Designing a minibinder against a Microbulbifer tetratricopeptide repeat protein

The starting design is a 64-residue minibinder of three helices, set against a tetratricopeptide repeat protein from Microbulbifer.

Target: MRLSFAEFDQDPEKGWRPFYEKRCFGAAQELLSMYIERNPGVAKKNFMLNFHAGQMCAFTGDYEAAETYFRKSYSGRVSSWSNWDAFVDANIAFINSDISDLERAKSKIEQQVTITEGAYPNFPSHLYGKKINLDVVKAFMACIGKSYSIAYHDCRI

Starting binder: MTDKEYLEILKAEIRRIMNDPDLKDSVKKEKLKRAVVIYLNMRPGGGKPEEQAELVLKSIIKEL

Here is the predicted structure of the unmutated complex.
Amino acid sequence: MRLSFAEFDQDPEKGWRPFYEKRCFGAAQELLSMYIERNPGVAKKNFMLNFHAGQMCAFTGDYEAAETYFRKSYSGRVSSWSNWDAFVDANIAFINSDISDLERAKSKIEQQVTITEGAYPNFPSHLYGKKINLDVVKAFMACIGKSYSIAYHDCRI
Amino acid sequence: MTDKEYLEILKAEIRRIMNDPDLKDSVKKEKLKRAVVIYLNMRPGGGKPEEQAELVLKSIIKEL
Repeated sequence: MRLSFAEFDQDPEKGWRPFYEKRCFGAAQELLSMYIERNPGVAKKNFMLNFHAGQMCAFTGDYEAAETYFRKSYSGRVSSWSNWDAFVDANIAFINSDISDLERAKSKIEQQVTITEGAYPNFPSHLYGKKINLDVVKAFMACIGKSYSIAYHDCRI
Repeated sequence: MTDKEYLEILKAEIRRIMNDPDLKDSVKKEKLKRAVVIYLNMRPGGGKPEEQAELVLKSIIKEL
């Protein structure tokens, strides 16, 4: 893969995302694994690649591989806006059906600040008052014990 | 809304913020970083690390 990080990971028409949109999670996982192997410097700088590889593994039901990738996606930082490491914890807790760890992660994400009313007028107004990733973690709570795909896609409140 | 539509909305926010003559550069940087985090949060396939937002922003600005 010769695509840049932004092209591979973020572009809706290039990298792995077209396969994800078709629910071809195995193909998306293989693409992410191959990109990471061929571009280790990019993967080291952009731990979101490991997170997305973990997600695709989880969507296929391979929770052992998913957890390995998720554990490589920690930032080591905390932010009042986006507590990324708490979100990684939530994903690992969900695939292990660990209610205690999931509740702890949810509590940390609930401490994040909300998206401020009117701050970004081109963005949809329904985003105001929400907290980054909280919708996903609530879905994990509601559907703990079900598949990652059901929880992530079908349990949003 | 599609991923492509969300990206165009983000680009519009980036242009608005960068071109605001009343914002200090440090305020522009912080607003742009947060806009990217919100954009990443709107998309399926998760992962909204604030640390990575600057790298994503840099890539998008090259395309403007």

The binder's first two helices meet the target loop that carries Tyr120, Asn122 and Phe123, and helix 2 also reaches the target's Trp81 and Ile132. A glycine-rich loop and helix 3 lie against the target's Phe47, Met48 and Trp84. All structures and binding effects here are computed, and none is measured. Substitutions are always in the binder, and the contact partners named belong to the target.

Trial 1. Tyrosine goes in place of Lys4, which forms a salt bridge with the target's Glu13, and lysine in place of Glu51, which rests on Phe47 and pairs with Arg77. Predicted affinity falls sharply. The variant has no reliable pose. Losing both charge pairs and putting a positive charge near Arg77 could explain this, though the substitutions cannot be judged separately.

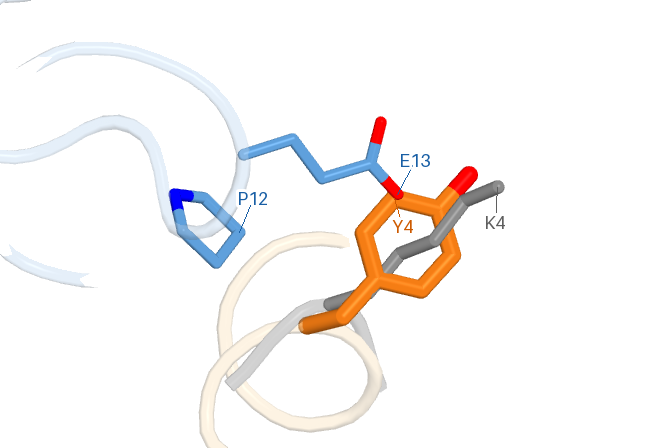
Tyrosine in place of Lys4, laid onto the earlier pose near the target's Pro12 and Glu13, with the old side chain gray, the new one orange and target residues blue. Dashes in these pictures mark polar contacts in a single prediction; some don't hold up in repeat predictions, and the text doesn't count them.

Trial 2. This trial puts phenylalanine in place of Tyr39, which only grazes the target's Gln10 and Phe123, and methionine in place of Pro49, which sits against Phe47, Met48 and Trp84. The modelled interaction gets much weaker, and the binder cannot be placed with confidence. Proline may hold the loop in shape against that hydrophobic patch, but the lost tyrosine hydroxyl could also matter.

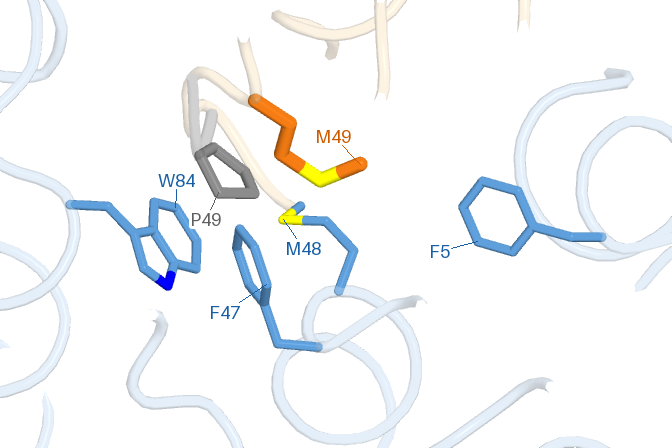
Methionine in place of Pro49, with the target's Phe5, Phe47, Met48 and Trp84.

Trial 3. Methionine is tried in place of Leu10, a neighbor of the target's Phe123. Predicted affinity falls, and no dependable pose emerges. Both side chains are hydrophobic, so leucine's branched, less flexible shape may be what suits this spot.

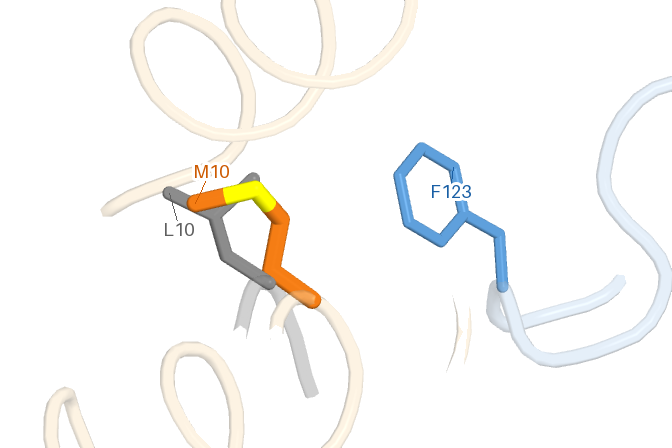
Methionine in place of Leu10, with the target's Phe123.

Trial 4. Helix 2 takes phenylalanine in place of Arg34, which lies on the target's Trp81, and tyrosine in place of Asn41, which touches Ile132 and hydrogen-bonds to the backbone of Asn133. The modelled interaction gets stronger, and both are carried forward. Phe34 contacts Trp81, Tyr120 and Ile132, while Tyr41 lies along Ile132 and Asn133 and hydrogen-bonds to Asp135. The rings probably cover more hydrophobic surface, though their shares of the gain are unknown.

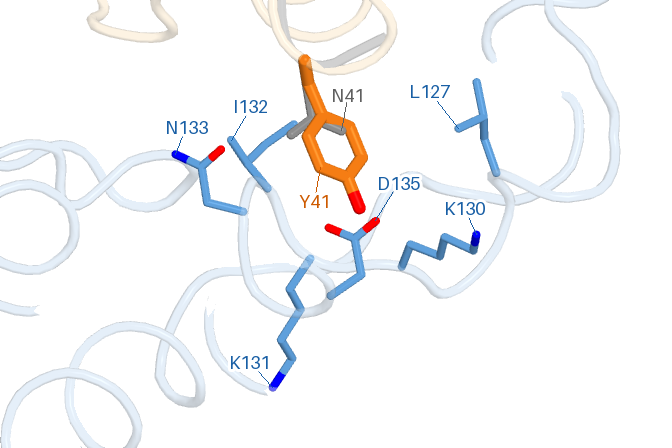
Tyrosine in place of Asn41, with the target's Leu127, Ile132, Asn133 and Asp135.

Trial 5. Tyrosine goes in place of Lys31, whose backbone hydrogen-bonds to the target's Tyr120, and serine in place of Arg43, which hydrogen-bonds to Gln10 and lies against Arg17. Predicted affinity falls relative to the best design so far. Tyr31 keeps the backbone bond, but Ser43 loses Gln10 and hardly reaches Arg17. Arginine's hydrogen bonds may be worth more than the repulsion from Arg17 costs.

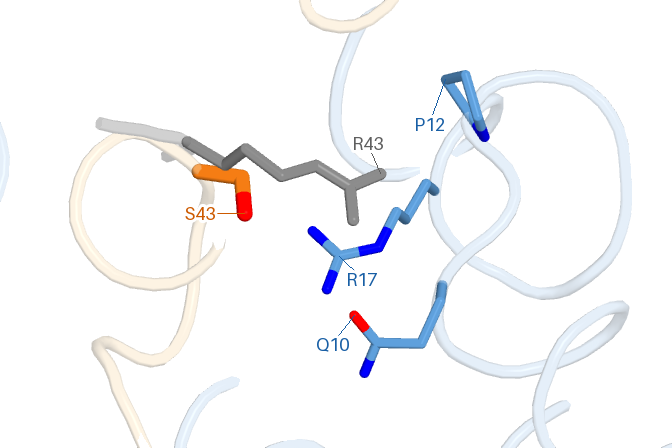
Serine in place of Arg43, with the target's Gln10, Pro12 and Arg17.

Trial 6. Aspartate is tried in place of Glu13, with arginine in place of Tyr41. The binder's Glu13 lies against the target's Tyr120 and Phe123 and hydrogen-bonds to both the side chain and backbone of Asn122, while Tyr41 bonds to Asp135. Predicted affinity falls steeply, leaving no trustworthy pose. Aspartate may be too short for Asn122, and arginine may cover Ile132 less well than a ring.

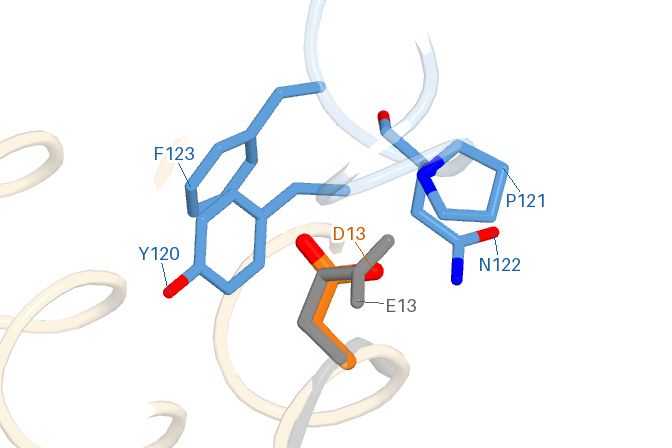
Aspartate in place of Glu13, laid onto the earlier pose beside the target's Tyr120, Pro121, Asn122 and Phe123.

Trial 7. Lysine goes in place of Ile38, nestled among the target's Ile115, Tyr120 and Phe123, and asparagine in place of Arg43, the partner of Gln10. The modelled interaction is far weaker and the pose uncertain. Burying a charge among those nonpolar groups is probably costly, and asparagine may also fall short of Gln10.

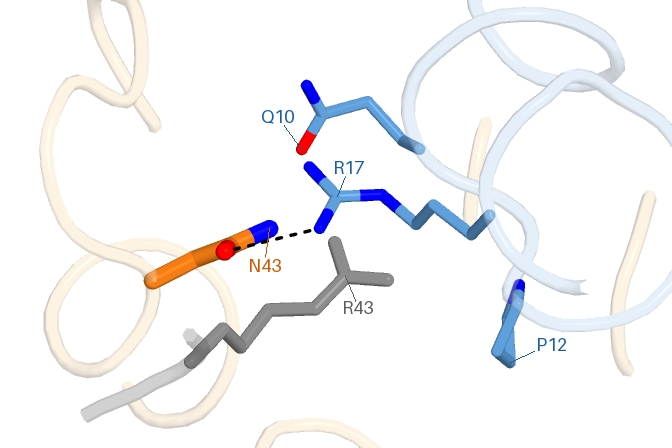
Asparagine in place of Arg43, with the target's Gln10, Pro12 and Arg17.

Trial 8. Serine is tried in place of Asp3, which touches the target's Pro12 and sits near the like-charged Glu21. Predicted affinity holds about level, so Asp3 stays. Serine keeps the Pro12 contact and removes the repulsion, but the binder's loop loses contacts with Tyr20, Trp84 and Tyr152. Either these effects cancel or they matter little.

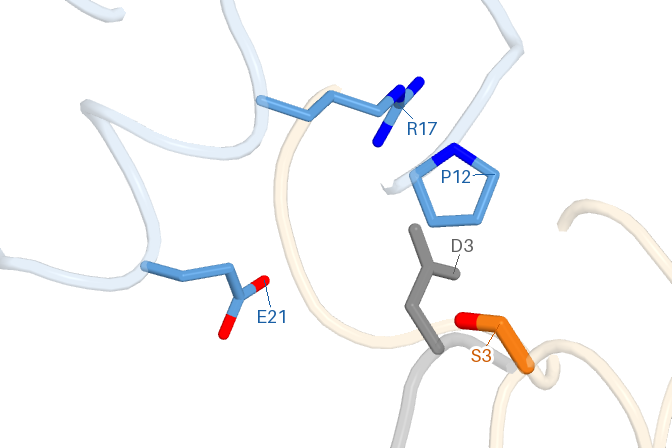
Serine in place of Asp3, with the target's Pro12, Arg17 and Glu21.

Trial 9. The only substitution is asparagine in place of Glu13, the hydrogen-bond partner of the target's Asn122. A large fall in predicted affinity follows, with no reliable pose. Asparagine is shorter and neutral, so glutamate's reach, its charge or both appear to matter.

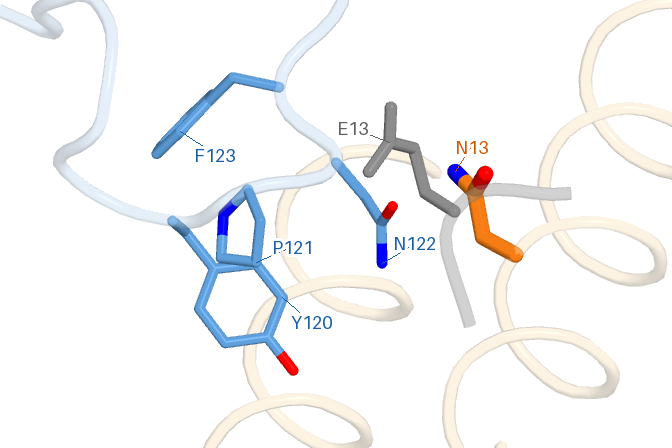
Asparagine in place of Glu13, with the target's Tyr120, Pro121, Asn122 and Phe123.

Trial 10. Next comes lysine in place of Glu13, at the same contact with the target's Asn122 loop. The modelled interaction gets much weaker, again without a convincing pose. Lysine is long enough but cannot accept hydrogen bonds, which suggests that length alone does not satisfy this site.

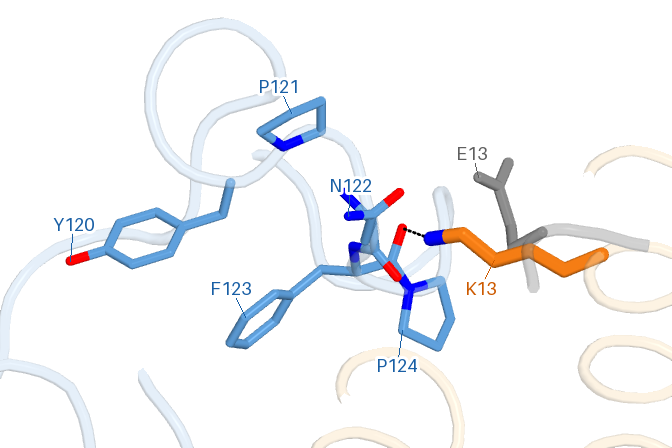
Lysine in place of Glu13, with the target's loop from Tyr120 to Pro124.

Trial 11. Isoleucine goes in place of Met42, which contacts the target's Phe123, Pro124 and Leu127. Predicted affinity is essentially unchanged, and methionine is retained. Isoleucine gives up Pro124 but still meets Phe123 and Leu127, so this hydrophobic position seems to allow some variation in shape.

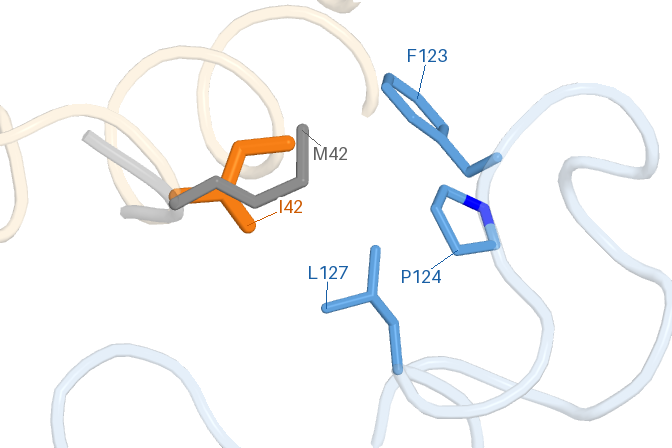
Isoleucine in place of Met42, with the target's Phe123, Pro124 and Leu127.

Trial 12. The binder's loop takes isoleucine in place of Lys48, which leans on the target's Trp84. Predicted affinity rises, making this the best design so far. Ile48 now rests against the target's Met48. A nonpolar side chain probably suits this hydrophobic patch better than a charged one.

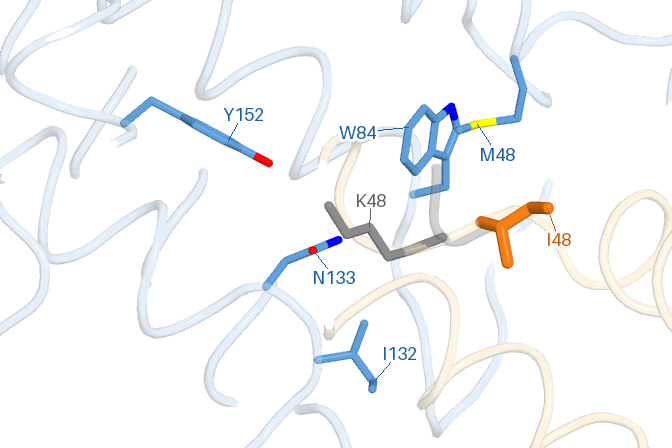
Isoleucine in place of Lys48, with the target's Met48, Trp84, Ile132, Asn133 and Tyr152.

Trial 13. Lysine in place of Glu13 is combined with glutamine in place of Arg43. The old residues hydrogen-bond to the target's Asn122 and Gln10, respectively. The modelled interaction gets far weaker, and the pose is unresolved. Lys13 alone caused a large loss, so little can be inferred about glutamine.

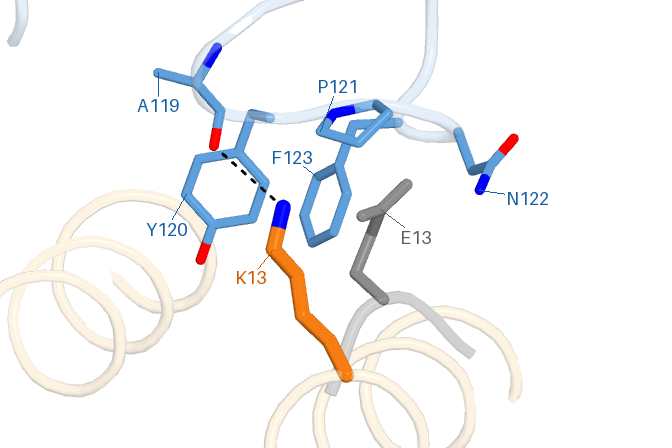
Lysine in place of Glu13, with the target's loop from Ala119 to Phe123.

Trial 14. Alanine goes in place of Ile9, which touches the target's Phe123 and Pro124. The modelled interaction gets stronger, and alanine is kept. Ala9 still touches Phe123, and the binder's Met1 now meets Pro124. Less bulk may let helix 1 settle more comfortably, although the contacts do not clearly explain the gain.

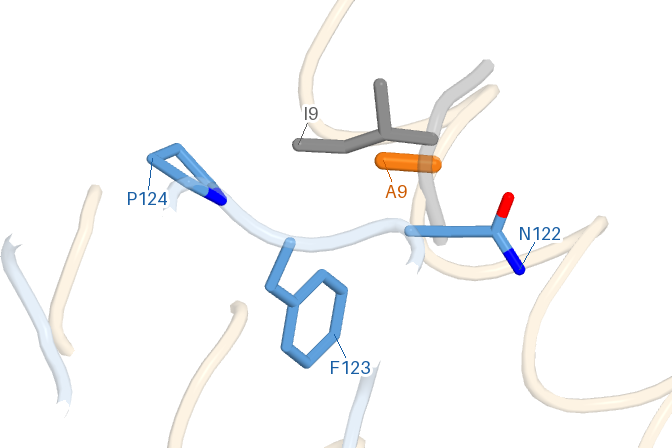
Alanine in place of Ile9, with the target's Asn122, Phe123 and Pro124.

Trial 15. This trial has alanine in place of Leu40, which contacts the target's Met48, and glutamine in place of Leu55, which skims Lys45 and Asn46. Predicted affinity rises, and both are carried forward. Ala40 only brushes Gln10, while Gln55 hydrogen-bonds to Asn46. The binder's Pro49 and Gln52 also gain contacts with Met48. The new polar bond, extra room near Met48 or both may be responsible.

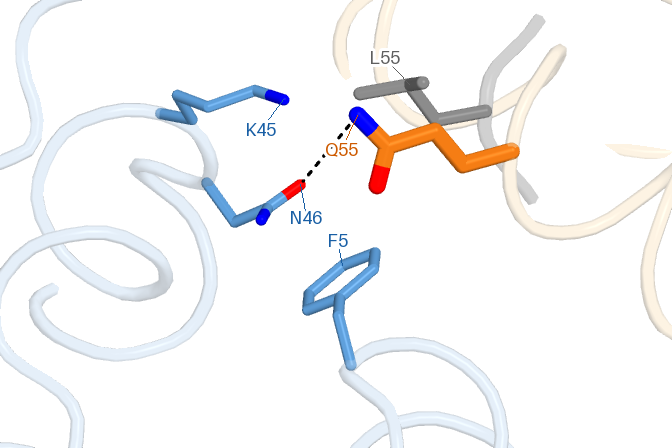
Glutamine in place of Leu55, with the target's Phe5, Lys45 and Asn46.

Trial 16. Histidine is tried in place of Arg16, which lies on the target's Pro121 and hydrogen-bonds to the backbone of Ala119. The modelled interaction gets weaker. His16 keeps Pro121 but loses the bond, probably because it is too short. The binder's Lys31 picks up a bond to Ala119, apparently without making up the difference.

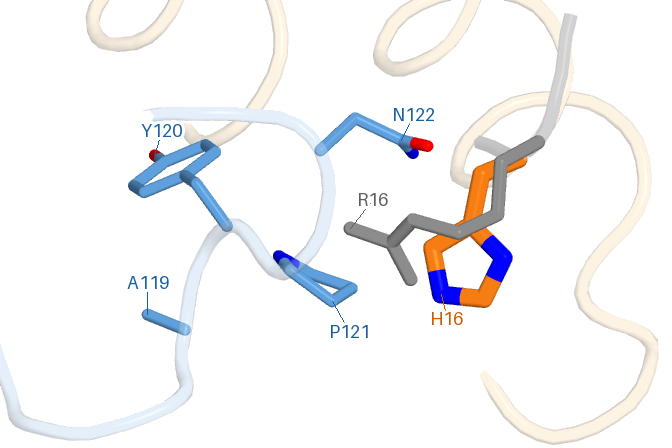
Histidine in place of Arg16, with the target's Ala119, Tyr120, Pro121 and Asn122.

Trial 17. Serine in place of Arg43, the partner of the target's Gln10, comes with tyrosine in place of Gln52, which touches Phe5, Asn46 and Phe47 and hydrogen-bonds to the Met48 backbone. Predicted affinity falls. Tyr52 trades that bond for one to Asp9, and Ser43 again loses Gln10. Serine is common to this trial and trial 5, making it the likelier cause, though it is not tested alone.

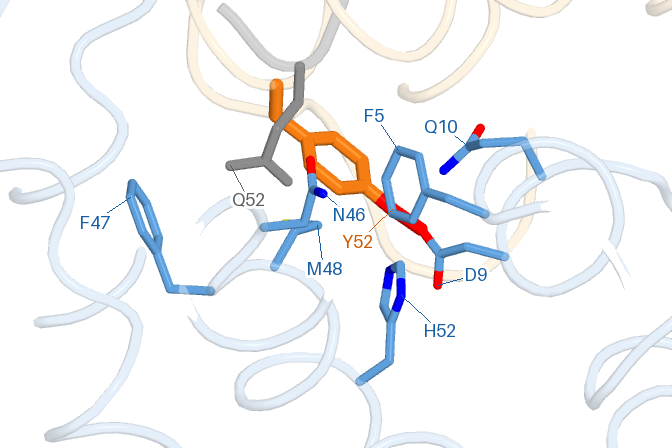
Tyrosine in place of Gln52, with the target's Phe5, Asp9, Gln10, Asn46, Phe47 and Met48.

Trial 18. Lysine goes in place of Leu7, which touches the target's Pro12, and leucine in place of Gln52, with its bond to the Met48 backbone. The modelled interaction gets stronger, giving a new best design so far. Lys7 keeps Pro12 and adds a salt bridge to Asp11. Leu52 loses the bond but stays against Phe5, Asn46 and Phe47. Either the charge pair or the more hydrophobic contact could account for the gain.

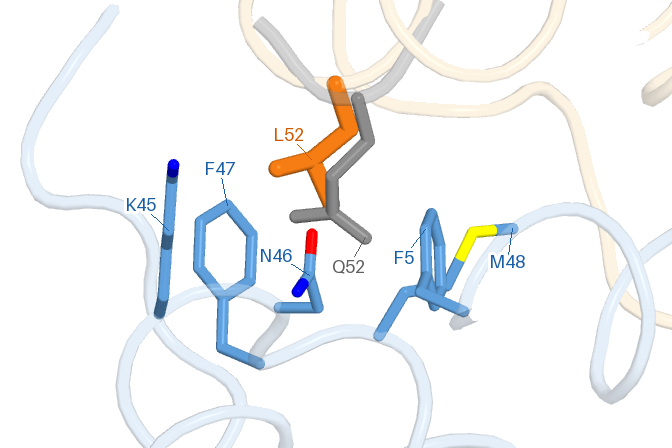
Leucine in place of Gln52, with the target's Phe5, Lys45, Asn46, Phe47 and Met48.

Trial 19. Asparagine goes in place of both Glu13, the partner of the target's Asn122, and Tyr41, which now spans Ile115, Leu127, Ile132 and Asn133 and bonds to Asp135. Predicted affinity falls a long way. Asn13 touches only Tyr120, and Asn41 keeps just Ile132 and a bond to the Asn133 backbone. The lost Asn122 bonds fit the result of trial 9, and the missing ring may add to the cost.

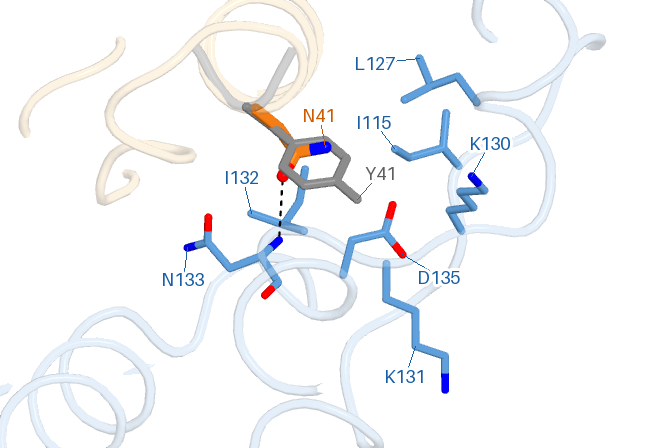
Asparagine in place of Tyr41, with the target's Ile115, Leu127, Ile132, Asn133 and Asp135.

The best design overall comes from trial 18 and carries Lys7, Ala9, Phe34, Ala40, Tyr41, Ile48, Leu52 and Gln55. Its predicted affinity is far higher than the starting design's, and its interface is modelled with confidence.

Final binder: MTDKEYKEALKAEIRRIMNDPDLKDSVKKEKLKFAVVIYAYMRPGGGIPEELAEQVLKSIIKEL

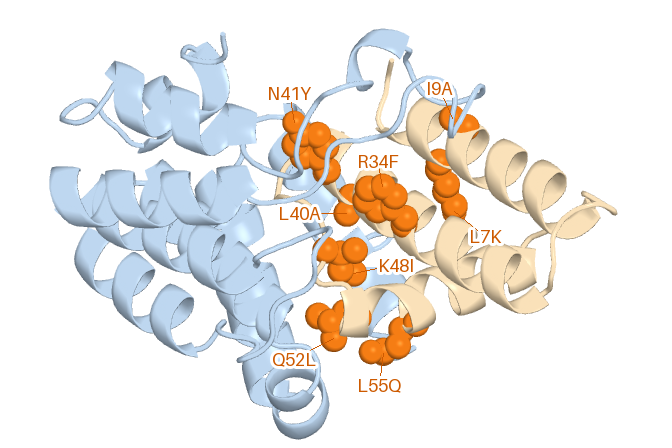
The final complex, with the target pale blue, the binder pale orange and side chains that differ from the start as orange spheres.

The predictions most clearly favor glutamate at binder position 13, accepting hydrogen bonds from the target's Asn122. Long arginines at 16 and 43 appear useful for reaching Ala119 and Gln10. Around the target's Tyr120, Phe123 and Ile132, the favored binder residues are leucine at 10, isoleucine at 38, methionine or isoleucine at 42, a small alanine at 9 and, as a pair, aromatics at 34 and 41. The target's Phe5, Phe47 and Met48 patch suits isoleucine at 48 and probably proline at 49 and leucine at 52. At the edges, Lys7 and Gln55 find polar partners, though each arrives with another substitution.

The predictions argue against shortening or reversing the charge of the binder's Glu13, putting histidine at 16 and putting methionine at 10. On the weaker evidence of paired substitutions, they also disfavor shortening Arg43, burying a charge at 38, and giving up the starting charges at 4 and 51 together.